# Mutating a minibinder against glycine cleavage system protein H

The target is glycine cleavage system protein H from Lactiplantibacillus.

Target sequence: MSKNESAWKTMLNYYKEEHQAIHAPMVYGDLWVQTKSRQRFVFGLTADAQAALGDVLTITTPANNVHINAGETLITITGTQETKQLASPFSVTVQKINTDLADQPALIGQQAEKDNWLAKVKAD

Starting binder: SLTKEQIKKIKKILMKQMKIFHKEVHNLFDSIFDDDDEVEKLLDKMEEIGEDEVDEDIDEKEKKAHKEFKKIFRNFLKAVMKEVKEVLQ

The two are predicted to dock like this:
């Protein structure tokens, strides 16, 4: 066992905690928005929005590489209680859609809020 | 055996060196990885394998990041030890 093993774990945990704090999601309407880099973000569904939708039935997603202007609908979600049009908070280009959720929308009600990511995007 | 003044100085040293450590690691990972998920995956792997172990299942980006992280960690320890010795003289 290295003499430095306790310090190694401490500094690694220190960096992990600071990293998680810097990248903590912020809420914009029905989306949580997580910063991944200067221009890269992850958009996901808030627990409050999920509750308002009820059981989620369908998720309509854009294709990759589509540009979405600020305020335009990025994703439409239909649940048992209502339909939500999720507008992008800023202009983006879609880089990746969560196809697991698009293919199995019921997963939204079965997993943690952080796992309900919808789209990875690049800001203009 | 440490005085209150020595303890205060040592805390300031640690705070300074931890900020330097964080900045250097951030710049390292930003230079190597494009996606935060890659950073998180590597951090979890390094937690499992410890300082001196090599995980043969990691890719070349992760190997480079791990190697450079180890250098930054060792430099942190050296800097802390050097400054603390000066306080304890």
């Amino acid at each position: 066992m290295s003499k430095n093993e306790s310090a190694w774990k401490t500094m690694l945990n220190y960096y992990k905690e600071e990293h998680q704090a810097i990248h903590a999601p912020m809420v914009y309407g029905d989306l949580w928005v997580q910063t991944k880099s200067r221009q890269r973000f992850v958009f996901g569904l808030t627990a409050d929005a999920q509750a308002a939708l009820g059981d989620v039935l369908t998720i309509t997603t854009p294709a990759n590489n589509v540009h979405i202007n600020a305020g335009e609908t990025l994703i439409t979600i239909t649940g048992t209680q209502e339909t939500k049009q999720l507008a992008s908070p800023f202009s983006v280009t879609v880089q990746k859609i969560n196809t697991d959720l698009a293919d199995q929308p019921a997963l939204i009600g079965q997993q943690a809020e952080k796992d309900n990511w919808l789209a990875k995007v690049k800001a203009d | 055996s440490l005085t209150k003044e020595q303890i205060k100085k040592i805390k300031k040293i640690l705070m300074k060196q931890m900020k330097i450590f964080h900045k250097e690691v951030h710049n390292l990972f930003d230079s190597i990885f494009d996606d935060d998920d890659e950073v998180e995956k590597l951090l979890d792997k390094m937690e499992e394998i410890g300082e001196d172990e090599v995980d043969e299942d990691i890719d070349e980006k992760e190997k480079k990041a791990h190697k450079e992280f180890k250098k930054i960690f060792r430099n942190f320890l050296k800097a802390v030890m050097k400054e603390v010795k000066e306080v304890l003289q």

All structures and binding outcomes here are computed, not measured.

## Round 1: H22A, D36P

Binder H22 touches target Y14, Y15 and E18; binder D36 contacts target H19, H23 and K36. Which way does predicted affinity move with these mutations?

Prediction: Upward. This becomes the current lead.

A22 keeps only target Y14. P36 gives up a salt bridge but rests against target H23 and K36, its backbone hydrogen-bonding to H19. Proline may steady the start of helix 2, though either mutation could be responsible.

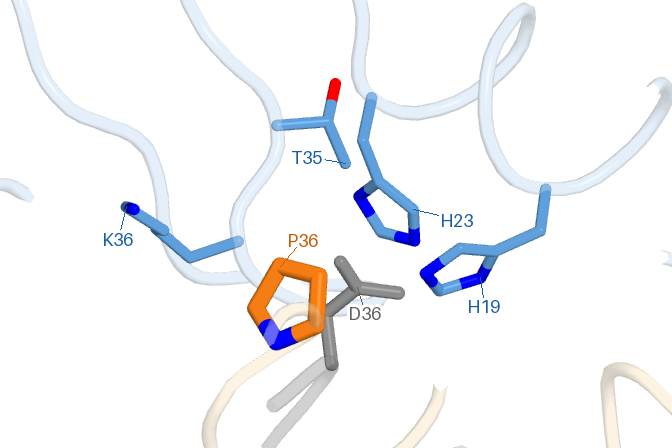
D36P beside target H19, H23, T35 and K36, with the old side chain gray, the new orange and target residues blue. Here and below, any dashes link polar atoms that lie close in one sampled model; the description keeps to bonds found in a majority of the models.

## Round 2: D30E, P36D

Binder D30 touches target S37 and pairs with R38; binder P36 meets target H19, H23 and K36. Your verdict on predicted binding: help, hindrance or neither?

Prediction: Neither, really. The lead stays.

D36 regains its salt bridge to target K36, while E30 only grazes target R38. The effects may cancel.

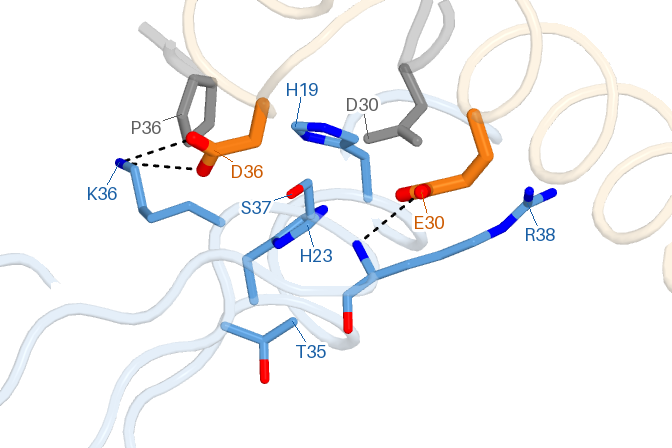
P36D and D30E with target H19, H23 and T35 through R38.

## Round 3: E51F, F69L, F73K

Binder E51, F69 and F73 surround target W8, also reaching target S2, L12 and M11, respectively. Gain, loss or no real change in modelled binding?

Prediction: Loss.

Each replacement touches only target W8. Losing two aromatic rings from helix 3 probably leaves this hydrophobic patch less well covered.

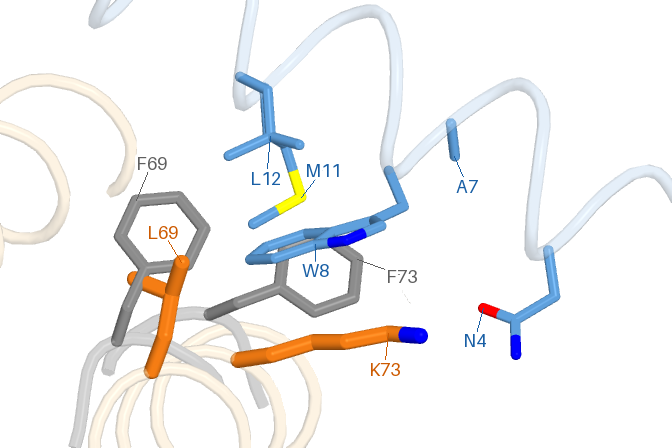
F73K and F69L with target N4, A7, W8, M11 and L12.

## Round 4: M18F, L43W, E51L

Binder M18 touches target Y14, L43 lies against target Y15 and K16, and E51 meets target S2 and W8. Do these mutations improve modelled complementarity?

Prediction: No, binding worsens greatly.

No reliable bound structure emerges. Tryptophan may be too bulky at position 43, but its effect is not isolated.

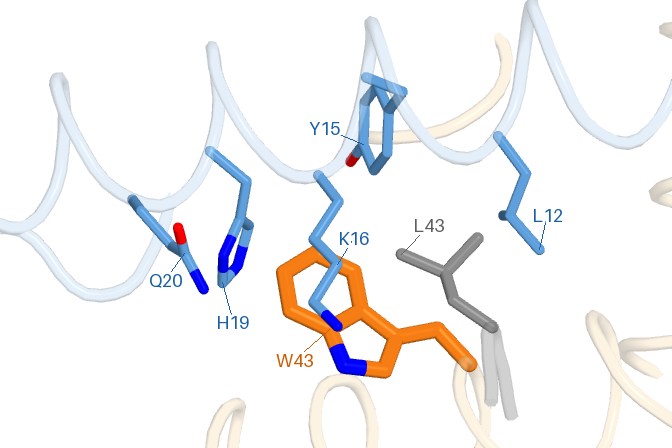
L43W with target L12, Y15, K16, H19 and Q20.

## Round 5: M18L, D34E

Binder M18, in helix 1, contacts target Y14; loop residue D34 brushes target K36. Should we expect a stronger or weaker candidate?

Prediction: Neither; it seems equivalent, and is set aside.

L18 touches target M11 and Y14, and E34 remains peripheral. Both swaps preserve side-chain character, which may explain the tie.

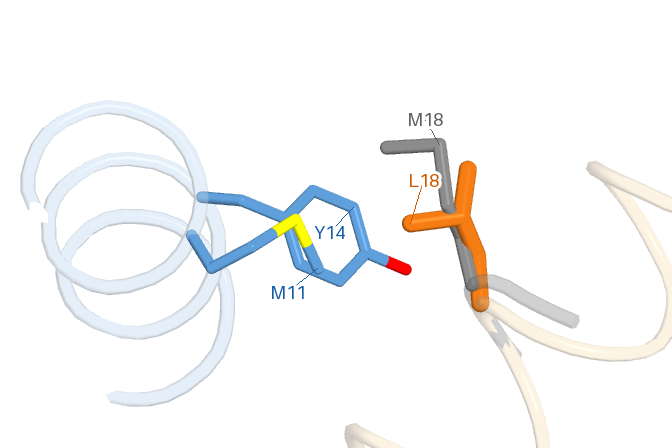
M18L with target M11 and Y14.

## Round 6: V25I, E47Q

Binder V25 sits against target Y15, and E47 forms a salt bridge with target K16. Where does predicted affinity go?

Prediction: Nowhere; it stays put, as does the lead.

I25 keeps target Y15, while Q47 hydrogen-bonds to target N13 and K16, plausibly compensating for the lost charge pair.

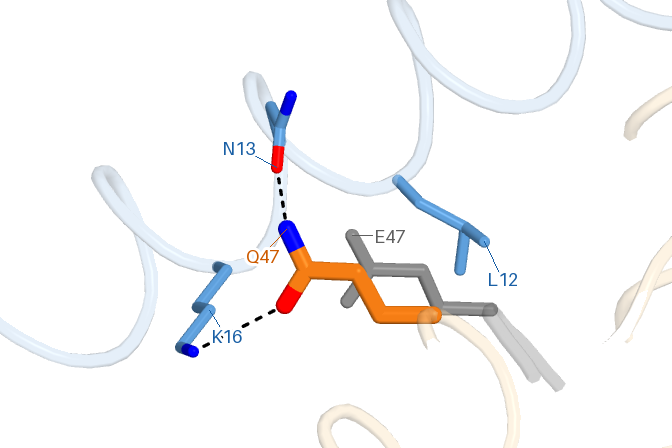
E47Q with target L12, N13 and K16.

## Round 7: P36Y, D52K

Binder P36 meets target H19, H23 and K36; D52 skims target S2. Is the expected effect a help, a hindrance or neither?

Prediction: Neither. The lead is unchanged.

Y36 contacts target H23, T35 and K36, while K52 finds no lasting partner. Position 36 appears to accommodate quite different shapes.

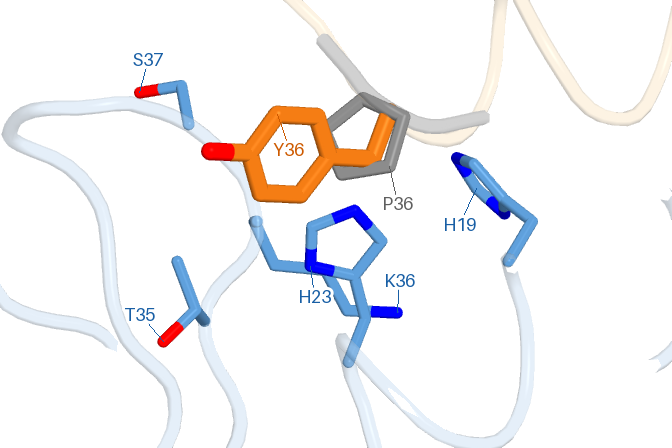
P36Y with target H19, H23, T35, K36 and S37, the old binder overlaid on the new pose.

## Round 8: D30N, L43F, L77Q

Binder D30 pairs with target R38, L43 touches target Y15 and K16, and L77 meets target N4. Say we make all three mutations: predicted gain, loss or no change?

Prediction: A large loss.

N30 loses the salt bridge, and Q77 only brushes target A7. F43 adds target L12, so an extra contact guarantees nothing. Lost charge and altered packing may both contribute.

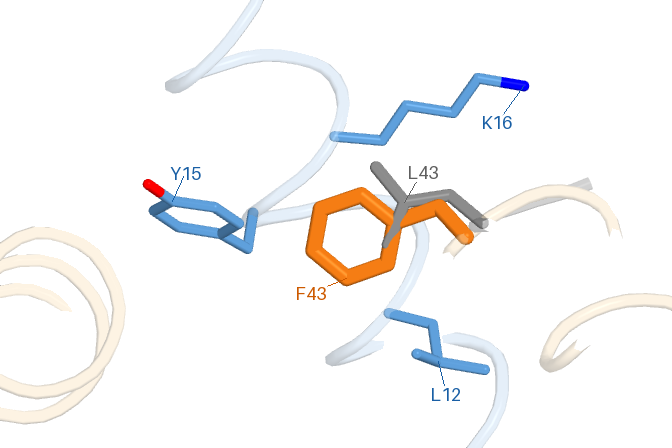
L43F with target L12, Y15 and K16.

## Round 9: D34E, E40Q

Binder D34 grazes target K36, and E40 scarcely reaches target H19 and Q20. Does the modelled fit improve?

Prediction: No, binding is essentially unchanged, and the lead stands.

E34 hydrogen-bonds to target R40 through its backbone, while Q40 remains marginal. Neither side chain seems to contribute much.

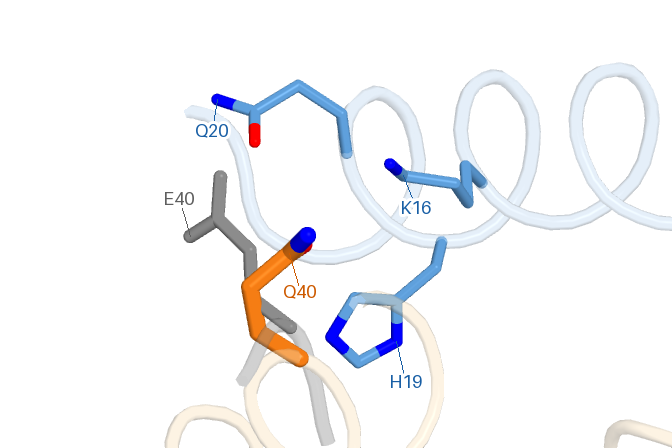
E40Q with target K16, H19 and Q20.

## Round 10: L43W, G50L, K70Y

Binder L43 rests on target Y15 and K16, G50 skims target E5 and W8, and K70 lies against that same W8. Is the predicted candidate stronger or weaker?

Prediction: Much weaker, it seems.

The binder cannot be placed confidently. All three mutations add bulk, so crowding is plausible.

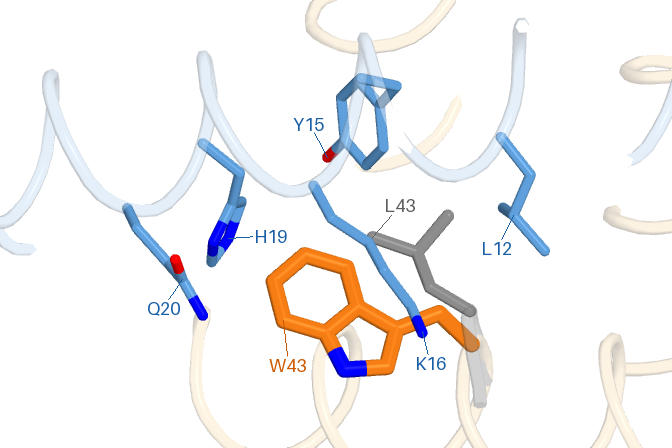
L43W amid target L12, Y15, K16, H19 and Q20.

## Round 11: H26P, E51T, F69Y

Binder H26 touches target Y15 and I22; binder E51 and F69 both contact target W8. Which direction does computed affinity take?

Prediction: Sharply downward.

The bound arrangement is uncertain. Proline may disrupt helix 1, though positions 51 and 69 also change in the unfavorable round 3.

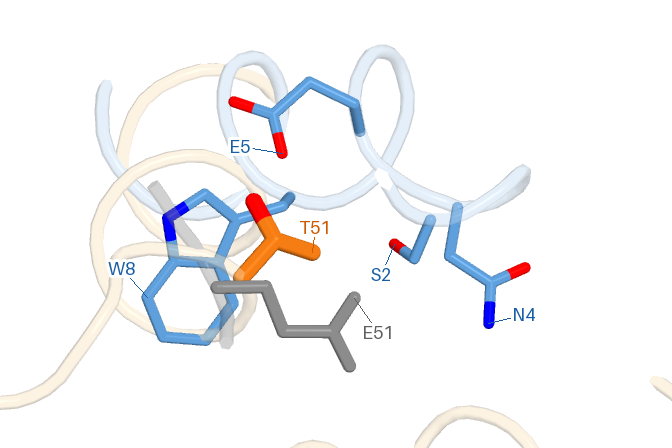
E51T with target S2, N4, E5 and W8, the variant overlaid on the earlier design's pose.

## Round 12: V25N, H66F

Binder V25 touches target Y15, and H66 touches target W8. What is your verdict on modelled binding: help, hindrance or neither?

Prediction: A major hindrance.

There is no dependable pose to inspect. Since isoleucine is tolerated at position 25, polar asparagine may spoil a hydrophobic contact, but H66F could also matter.

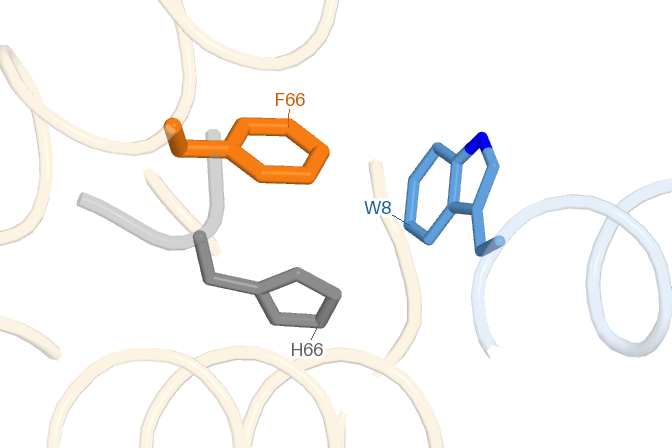
H66F with target W8.

## Round 13: L43F, D52F, K70L

Binder L43 contacts target Y15 and K16, D52 grazes target S2, and K70 meets target W8. Gain, loss or no real change in predicted binding?

Prediction: A heavy loss.

The new contacts cannot be assigned. A larger residue at 43 again accompanies a steep fall, suggesting limited room there.

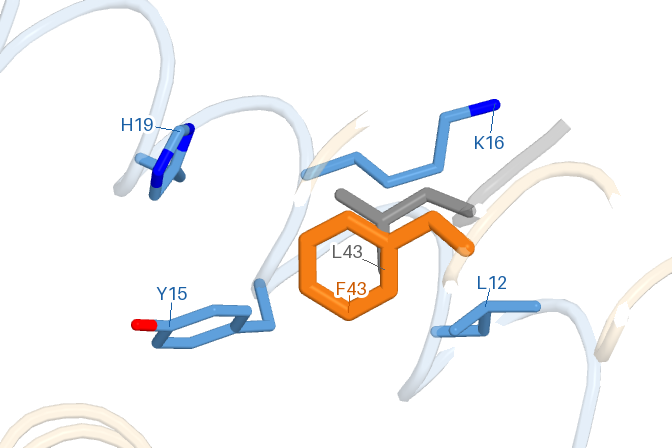
L43F with target L12, Y15, K16 and H19.

## Round 14: M18K, V25N, N27K

Along binder helix 1, M18 touches target Y14, V25 touches target Y15, and N27 hydrogen-bonds to target R38. Does predicted complementarity improve?

Prediction: No, binding becomes far worse.

No trustworthy complex results. V25N is again a suspect, and K27 might repel target R38.

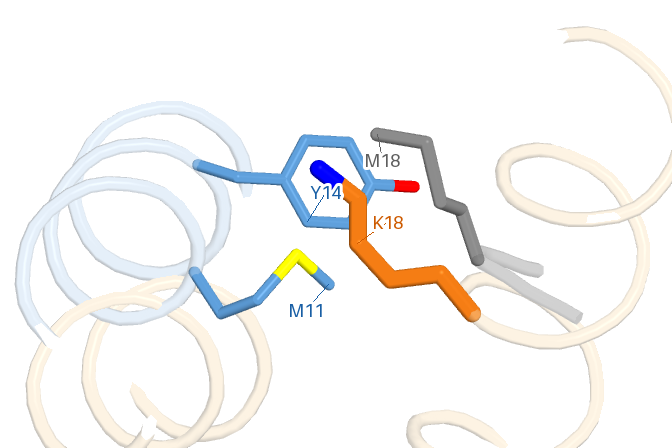
M18K with target M11 and Y14, the variant overlaid on the earlier design's pose.

## Round 15: M18K, H26Y, D35E

Binder M18 contacts target Y14, H26 meets target Y15 and I22, and D35 brushes target K36. Would you expect a stronger or weaker candidate?

Prediction: Stronger, it seems. This becomes the current lead.

K18 lies along target M11 and Y14, Y26 keeps target I22, and E35 gains a salt bridge to target R40, perhaps through its longer reach. No single mutation earns the credit, but M18K alone is unlikely to explain round 14.

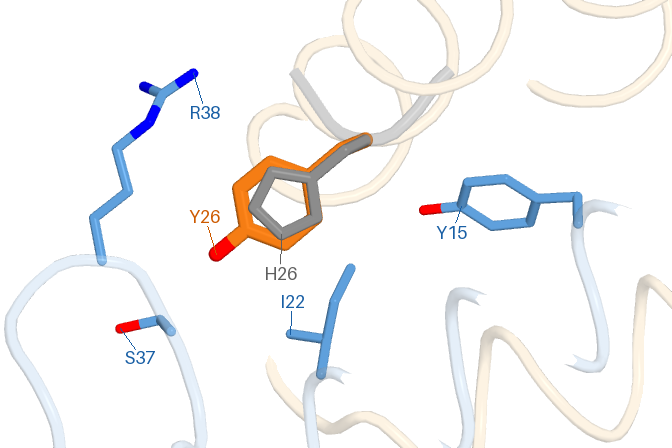
H26Y with target Y15, I22, S37 and R38.

## Round 16: L43R, E47G

In binder helix 2, L43 touches target Y15 and K16; E47 touches target L12 and pairs with K16. Which way does predicted affinity shift?

Prediction: Steeply downward.

The pose is unresolved. Arginine brings positive charge near target K16, while glycine removes an acidic partner and may loosen the helix.

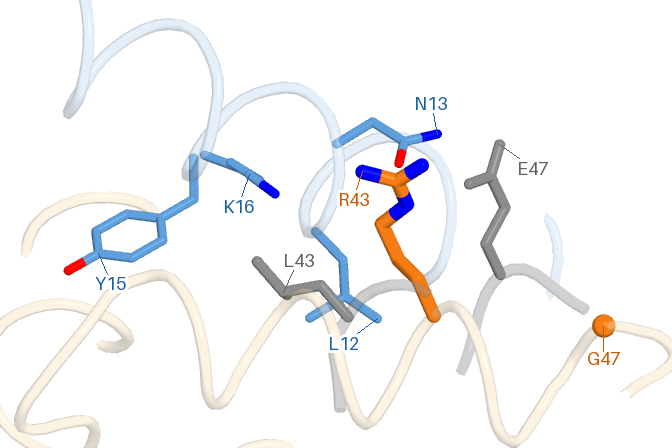
L43R and E47G with target L12, N13, Y15 and K16.

## Round 17: N27D, D30E, D37E

Binder N27 hydrogen-bonds to target R38, D30 pairs with that arginine, and D37 has no steady target partner. Help, hindrance or neither for predicted binding?

Prediction: A help. This becomes the current lead.

D27 forms a salt bridge with target R38, and E37 with target K36. E30 rests against target S37 and R38, hydrogen-bonding to the latter's backbone. Together, the acids probably suit this basic loop better.

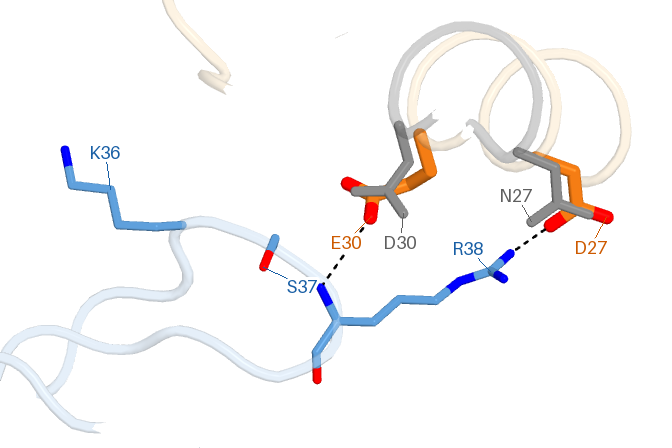
D30E and N27D with target K36, S37 and R38.

## Round 18: D44E, G50N, F73E

Binder D44 pairs with target K16, G50 skims target E5 and W8, and F73 covers target N4, A7, W8 and M11. Predicted gain, loss or no real change?

Prediction: A large loss.

No convincing placement emerges. As in round 3, a charge replaces the ring at 73, probably a poor match for this hydrophobic patch, though the other mutations may contribute.

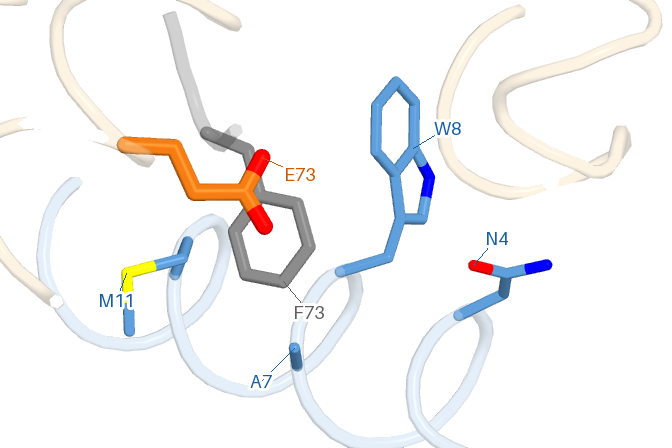
F73E with target N4, A7, W8 and M11.

## What this target wants

The best design comes from round 17 and is predicted to bind far better than the start. It carries M18K, H22A, H26Y, N27D, D30E, D35E, D36P and D37E.

Final binder: SLTKEQIKKIKKILMKQKKIFAKEVYDLFESIFDEPEEVEKLLDKMEEIGEDEVDEDIDEKEKKAHKEFKKIFRNFLKAVMKEVKEVLQ

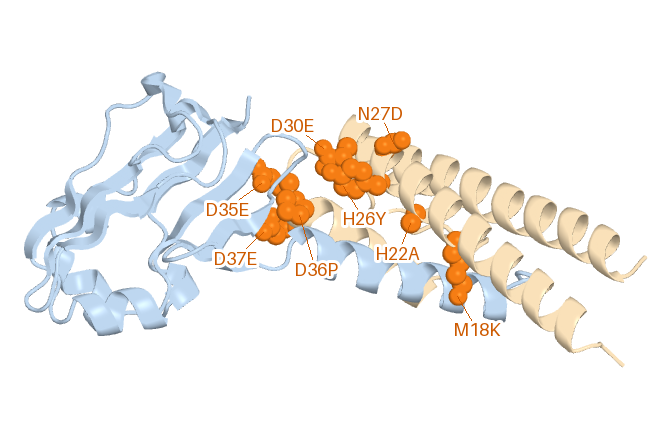
The final complex, with the target pale blue, the binder pale orange and side chains differing from the start as orange spheres.

The predictions favor hydrophobic coverage of the target's helical face. Binder M46, F69, F73 and F76 cover target W8, M11 and L12, while binder F21, V25, F29 and L43 cover target Y14 and Y15.

Around that core, they favor acids within reach of basic residues: binder D27 with target R38, E35 with target R40, E37 with target K36, and D44 and E47 with target K16. Binder positions 18 and 36 accept varied side chains, and 47 tolerates glutamine.

They disfavor aromatic or positive residues at binder position 43, asparagine at 25, charge at 73 and proline within helix 1. Each of these warnings is an inference from mutations made in combination.